# Antibody variants against a DUF3168 domain-containing protein

The target was a DUF3168 domain-containing protein from Pseudomonadota: MTESQIYSLIGDLAGGQVYPYVVPLNAQGEPSVSPPWVVFTVVSEVFGDTLCGPAEENSTLQIDVYSRTTDEARSIREQVATALESLQFTQLNKTNGYETDTGLYRATLEIQSQQ

The starting Fv, numbered sequentially along each chain: VH: EVQLVQSGAEVKKPGESLKISCKGSGYTFTNYWTGWVRQMPGKGLEWMGDILPLLGFLTYSEKFKVQVTISADKSISTAYLQWSSLKASDTAMYYCARRPNHDEMGSRTFFDYWGQGTLVTVSS VL: DIVMTQTPLSLSVTPGQPASISCRSSQSVVNVLGINLLHWYLQKPGQSPQLLIYKASNRFSGVPDRFSGSGSGTDFTLKISRVEAEDVGVYYCSQGLNGLFTFGQGTKVEIK

Every structure and outcome below came from a computer's prediction of the interface, and none was measured in a laboratory.

## 1. VH F57L, L58T and H102S

With VH F57L, L58T and H102S, computed binding went down sharply. In the starting design, F57 in CDR-H2 lay against target E3, S4, Y7 and P20, the L58 backbone hydrogen-bonded to target S4, and H102 in CDR-H3 grazed target G16. The mutant could not be placed reliably. Leucine may have covered less of the patch than phenylalanine did, although that replacement was not isolated.

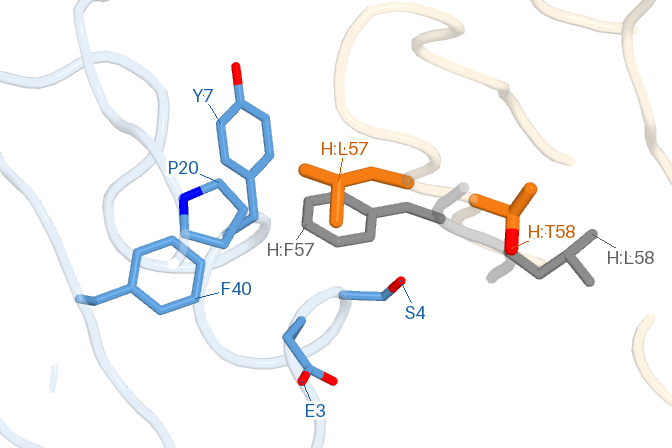
VH F57L and L58T, with old side chains in gray, new ones in orange and target E3, S4, Y7 and P20 in blue. Each close-up shows one of several predicted models, with close polar atoms joined by dashes; the text counts only contacts that most of the models share.

## 2. VL V32T and L33Y

The CDR-L1 pair VL V32T and L33Y was strongly disfavored by the calculation. V32 had rested against target T82 and A83, and L33 against target D12 and L13. No dependable binding geometry emerged, so added polarity at 32 and added bulk at 33 remained only possible causes.

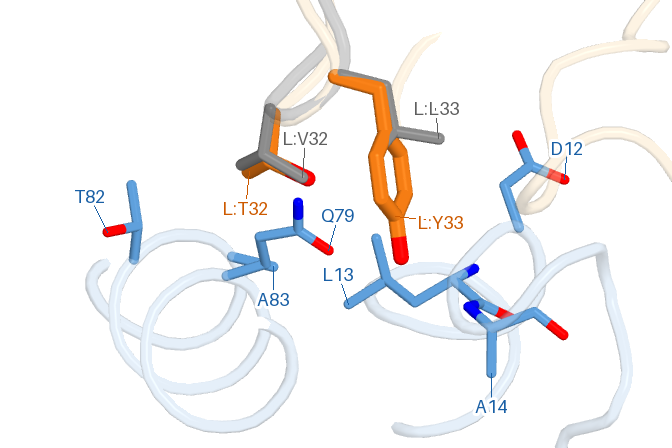
VL V32T and L33Y, superimposed on the earlier pose, near target D12, L13, T82 and A83.

## 3. VH R108I with VL V32I and L33G

This mutant, carrying VH R108I with VL V32I and L33G, was predicted to bind far more weakly. R108 in CDR-H3 had contacted target Y7 and G11 and formed a salt bridge with target D12. Isoleucine had no charge to offer, and glycine left no side chain to meet target L13. Either loss could have mattered, but the new contacts were unresolved.

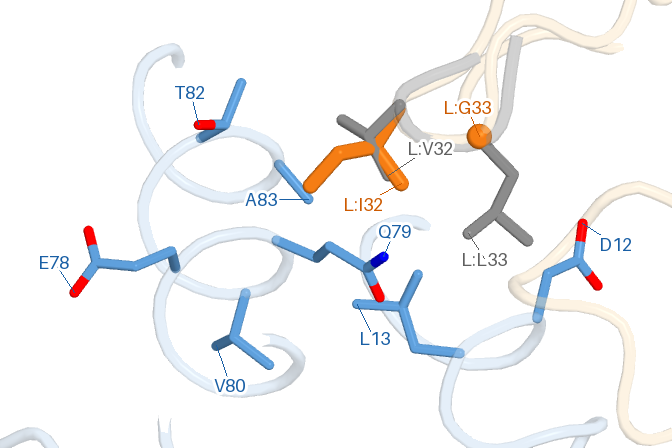
VL V32I and L33G, overlaid on the earlier pose, beside target D12, L13, T82 and A83.

## 4. VH S107N with VL N98V and G99N

The predicted effect of VH S107N with VL N98V and G99N was negative. In CDR-L3, N98 had leaned on target L9 and G99 had skimmed target S8, while VH S107 had just reached target D12. The mutant's position was uncertain, and these contacts did not explain the decline. The starting sequence remained the working design.

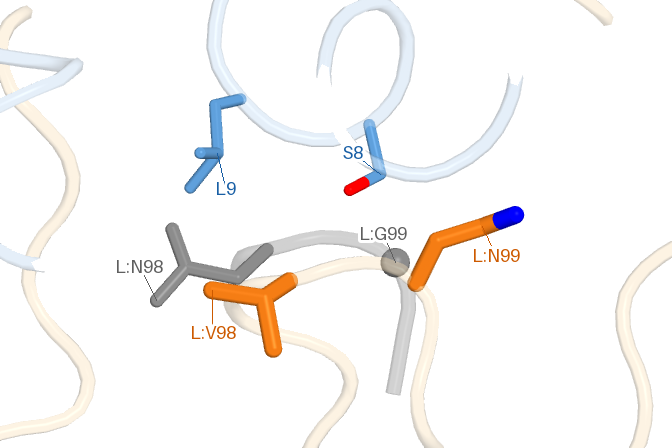
VL N98V and G99N next to target S8 and L9.

## 5. VH D103S

Computed binding went up with VH D103S alone. The aspartate in CDR-H3 had made no consistent contact, whereas serine lightly touched G15 in a target loop. Elsewhere, VL V32 gained contact with target Q79. So faint a touch by serine explained little, and removing a negative charge from a loop that faced target D12 may have mattered more. This mutant became the working design.

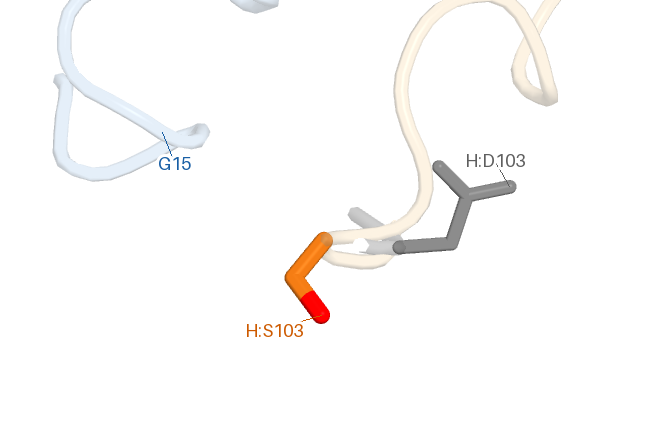
VH D103S beside target G15.

## 6. VH S103R, G106D and R108E

Together, VH S103R, G106D and R108E were computed to be highly unfavorable. S103 had grazed target G15, and the G106 backbone had hydrogen-bonded to target D12. R108 had formed a salt bridge to that aspartate and hydrogen bonds to target Y7 and the G11 backbone. No trustworthy complex was obtained, but new acidic side chains plausibly repelled target D12.

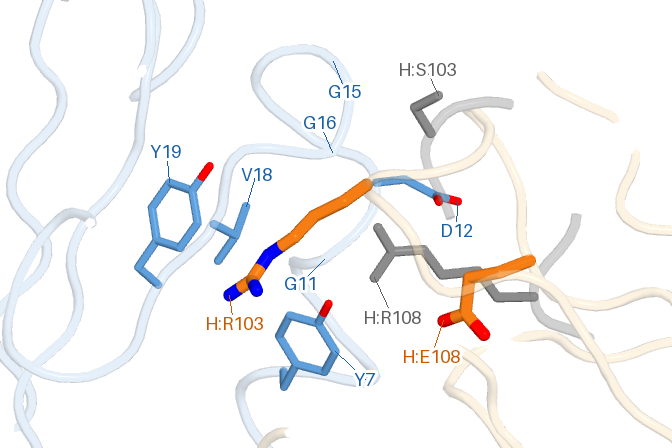
VH S103R and R108E with target Y7, G11, D12, G15 and G16.

## 7. VH N101Y and E104R

After the replacements VH N101Y and E104R, computed binding fell steeply. N101 in CDR-H3 had both nestled against target Y7 and hydrogen-bonded to it, while E104 had only brushed target D12. Tyrosine may have been too large for the asparagine's place, although the mutant's orientation was unsettled and the charge reversal could also have contributed.

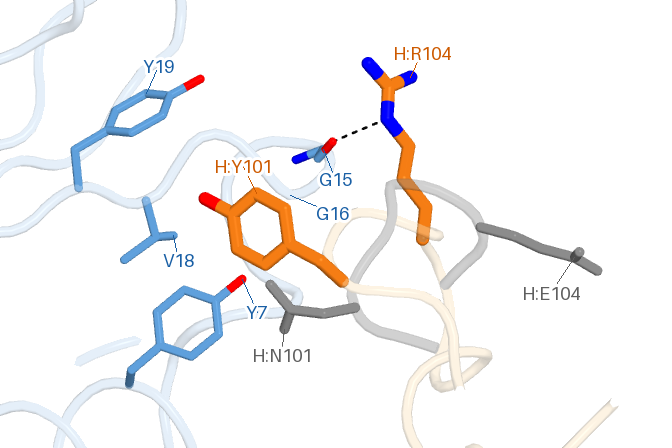
VH N101Y and E104R near target Y7, G15, G16, V18 and Y19.

## 8. VH L58I, S103R and M105S

The mutant with VH L58I, S103R and M105S was predicted to bind more tightly. I58 kept the backbone hydrogen bond to target S4. Where serine had scarcely reached the target loop, R103 hydrogen-bonded to its G15 backbone and lay along its G16 and Q17. S105 exchanged methionine's marginal touch on target D12 for close contact and a hydrogen bond.

Arginine's reach and serine's hydroxyl appeared to suit these sites, though neither was tested alone. The tolerance of R103 here also pointed to the acidic replacements as the trouble in mutant 6. VH I58, R103 and S105 all entered the working design.

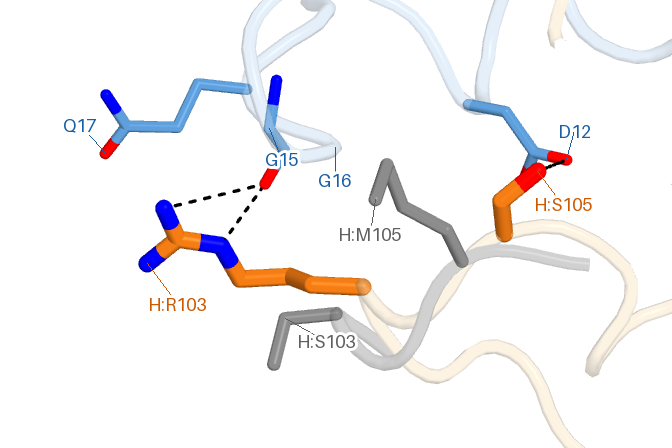
VH S103R and M105S alongside target D12, G15, G16 and Q17.

## 9. VH F57N and I58P

The calculation heavily disfavored VH F57N with I58P. Asparagine removed the ring that had covered target E3, S4, Y7 and P20. Proline, being rigid and lacking an amide hydrogen, may have disrupted the backbone hydrogen bond to target S4. Without a reliable structure for the mutant, both explanations were tentative.

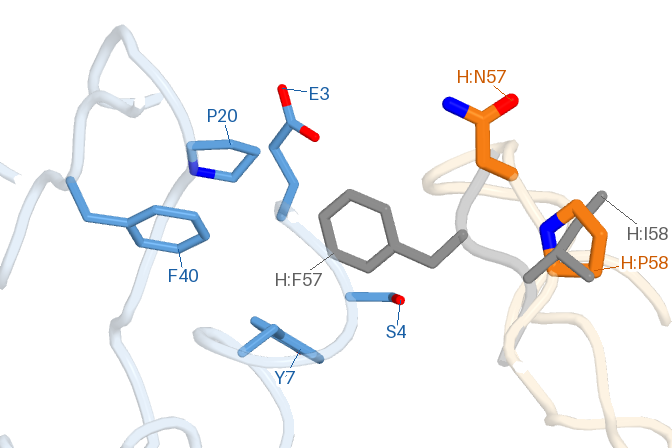
VH F57N and I58P, superimposed on the earlier pose, with target E3, S4, Y7 and P20.

## 10. VH N101W with VL L33N

Combining VH N101W with VL L33N had a large negative predicted effect. A bulky indole replaced the small amide bonded to target Y7, and a polar group replaced the leucine lying against target D12 and L13. Crowding and lost hydrophobic contact were both plausible, but the antibody's placement was too doubtful to show either.

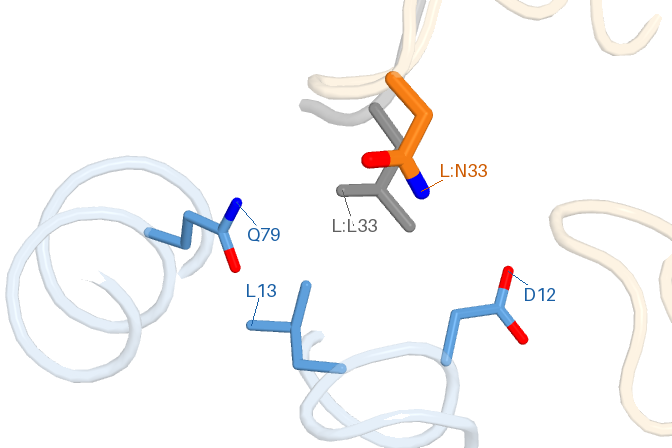
VL L33N, overlaid on the earlier pose, near target D12, L13 and Q79.

## 11. VH L55V, N101L and R103N

Much weaker binding was predicted for VH L55V, N101L and R103N. L55 in CDR-H2 had contacted target Y7, as had N101, whose side-chain hydrogen bonding leucine could not reproduce. Asparagine at 103 was perhaps too short to span target G15 to Q17. The mutant's own contacts could not be assigned with confidence.

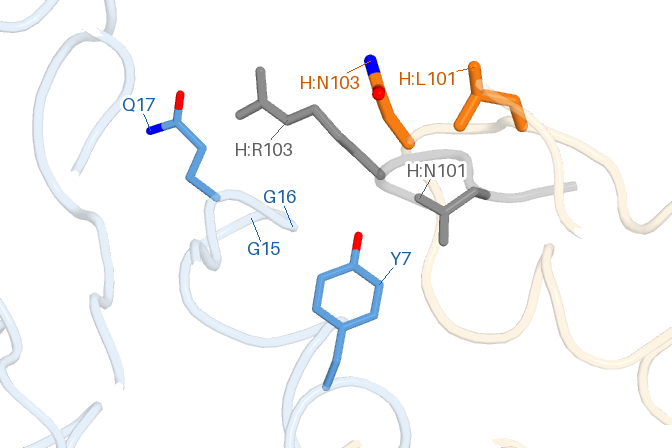
VH N101L and R103N, superimposed on the earlier pose, beside target Y7, G15, G16 and Q17.

## 12. VH N101A and R103S

VH N101A with R103S was computed to be very unfavorable. A101 made a backbone hydrogen bond to target Y7 but lacked asparagine's close side-chain contact, and S103 merely skimmed target G15, giving up arginine's hold on the loop. VH S105 lost its snug fit against target D12 and bonded to that residue's backbone instead, while VH R108 gained packing there. Shortening both side chains probably cost more than these adjustments returned, and mutant 8 remained the working design.

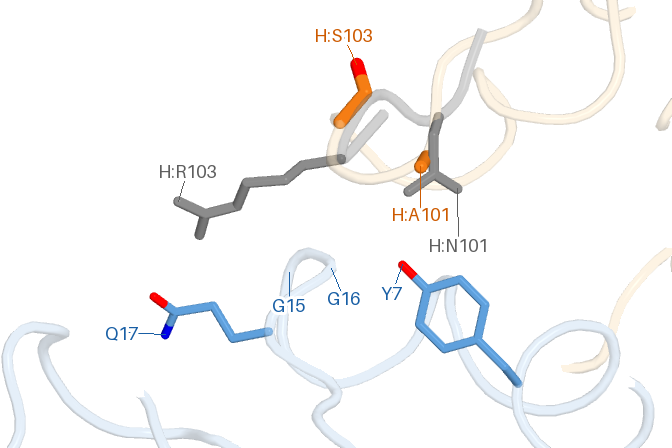
VH N101A and R103S with target Y7, G15, G16 and Q17.

## 13. VH L55Y with VL G99Y

The pair VH L55Y and VL G99Y was favored by the calculation. In the working design L55 had contacted only target Y7, whereas Y55 also reached target P20. Y99 settled against target S8, which glycine had hardly met.

Further hydrogen bonds appeared, linking VH R108 to the target G16 backbone, VL N31 to target D12, and the VL N98 backbone to target S8, although R108 lost its packing against target G11. The rings may have filled spare room around the target helix, but their separate contributions were unknown. Both were carried into the working design.

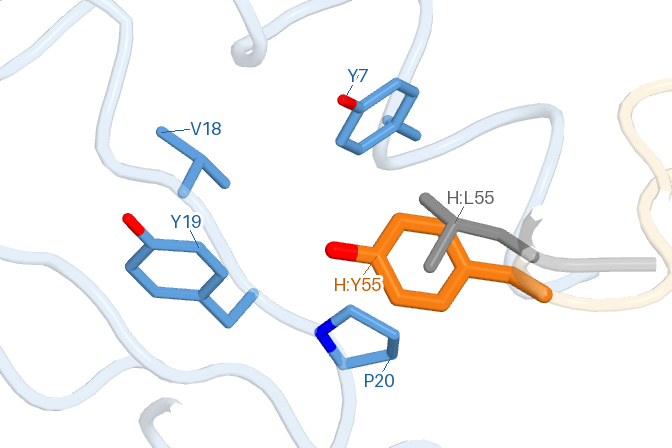
VH L55Y near target Y7, V18, Y19 and P20.

## 14. VH F57L with VL N98Y

Computed binding dropped greatly with VH F57L and VL N98Y. F57 had still covered target E3, S4, Y7 and P20, while N98 had touched target L9 and made a backbone hydrogen bond to target S8. No convincing arrangement was found for the mutant. As in mutant 1, loss of the ring was a reasonable suspect, though bulk at VL 98 could also have been responsible.

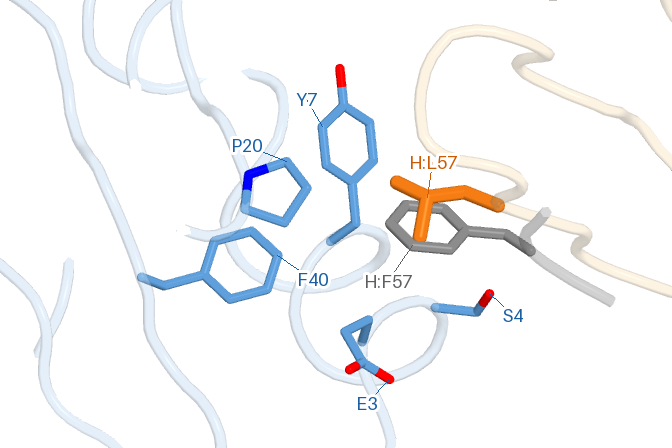
VH F57L beside target E3, S4, Y7 and P20.

## The resulting design

Mutant 13 ranked highest, carrying VH L55Y, L58I, D103R and M105S and VL G99Y relative to the start. It was predicted to bind far more tightly than the starting design, with moderate confidence in the modelled interface.

Its sequence was: VH: EVQLVQSGAEVKKPGESLKISCKGSGYTFTNYWTGWVRQMPGKGLEWMGDILPLYGFITYSEKFKVQVTISADKSISTAYLQWSSLKASDTAMYYCARRPNHRESGSRTFFDYWGQGTLVTVSS VL: DIVMTQTPLSLSVTPGQPASISCRSSQSVVNVLGINLLHWYLQKPGQSPQLLIYKASNRFSGVPDRFSGSGSGTDFTLKISRVEAEDVGVYYCSQGLNYLFTFGQGTKVEIK

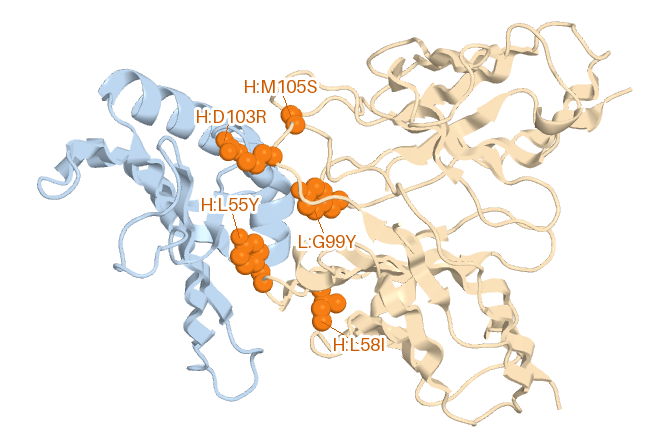
The whole final complex, with the target in pale blue, the binder in pale orange and side chains that differ from the start as orange spheres.

## What the predictions favored

Around target Y7 and P20, the predictions favored aromatic side chains, with VH W33, Y55 and F57 beside the small hydrogen-bonding amide of VH N101. Target D12 was best served by positive charge and hydrogen-bond donors: VH R108, VH S105, the VH G106 backbone and VL N31. The long arginine at VH 103 suited the target loop from G15 to Q17. Aliphatic VL V32 and L33 met target T82 and L13, while VL N98 and Y99 covered target L9 and S8.

The calculations argued against acidic residues at VH 103, 106 and 108, and against replacing VH F57, N101 or R108, or VL V32, L33 or N98. Only the removal of aspartate at VH 103 was examined alone, so the other cautions rested on combined replacements.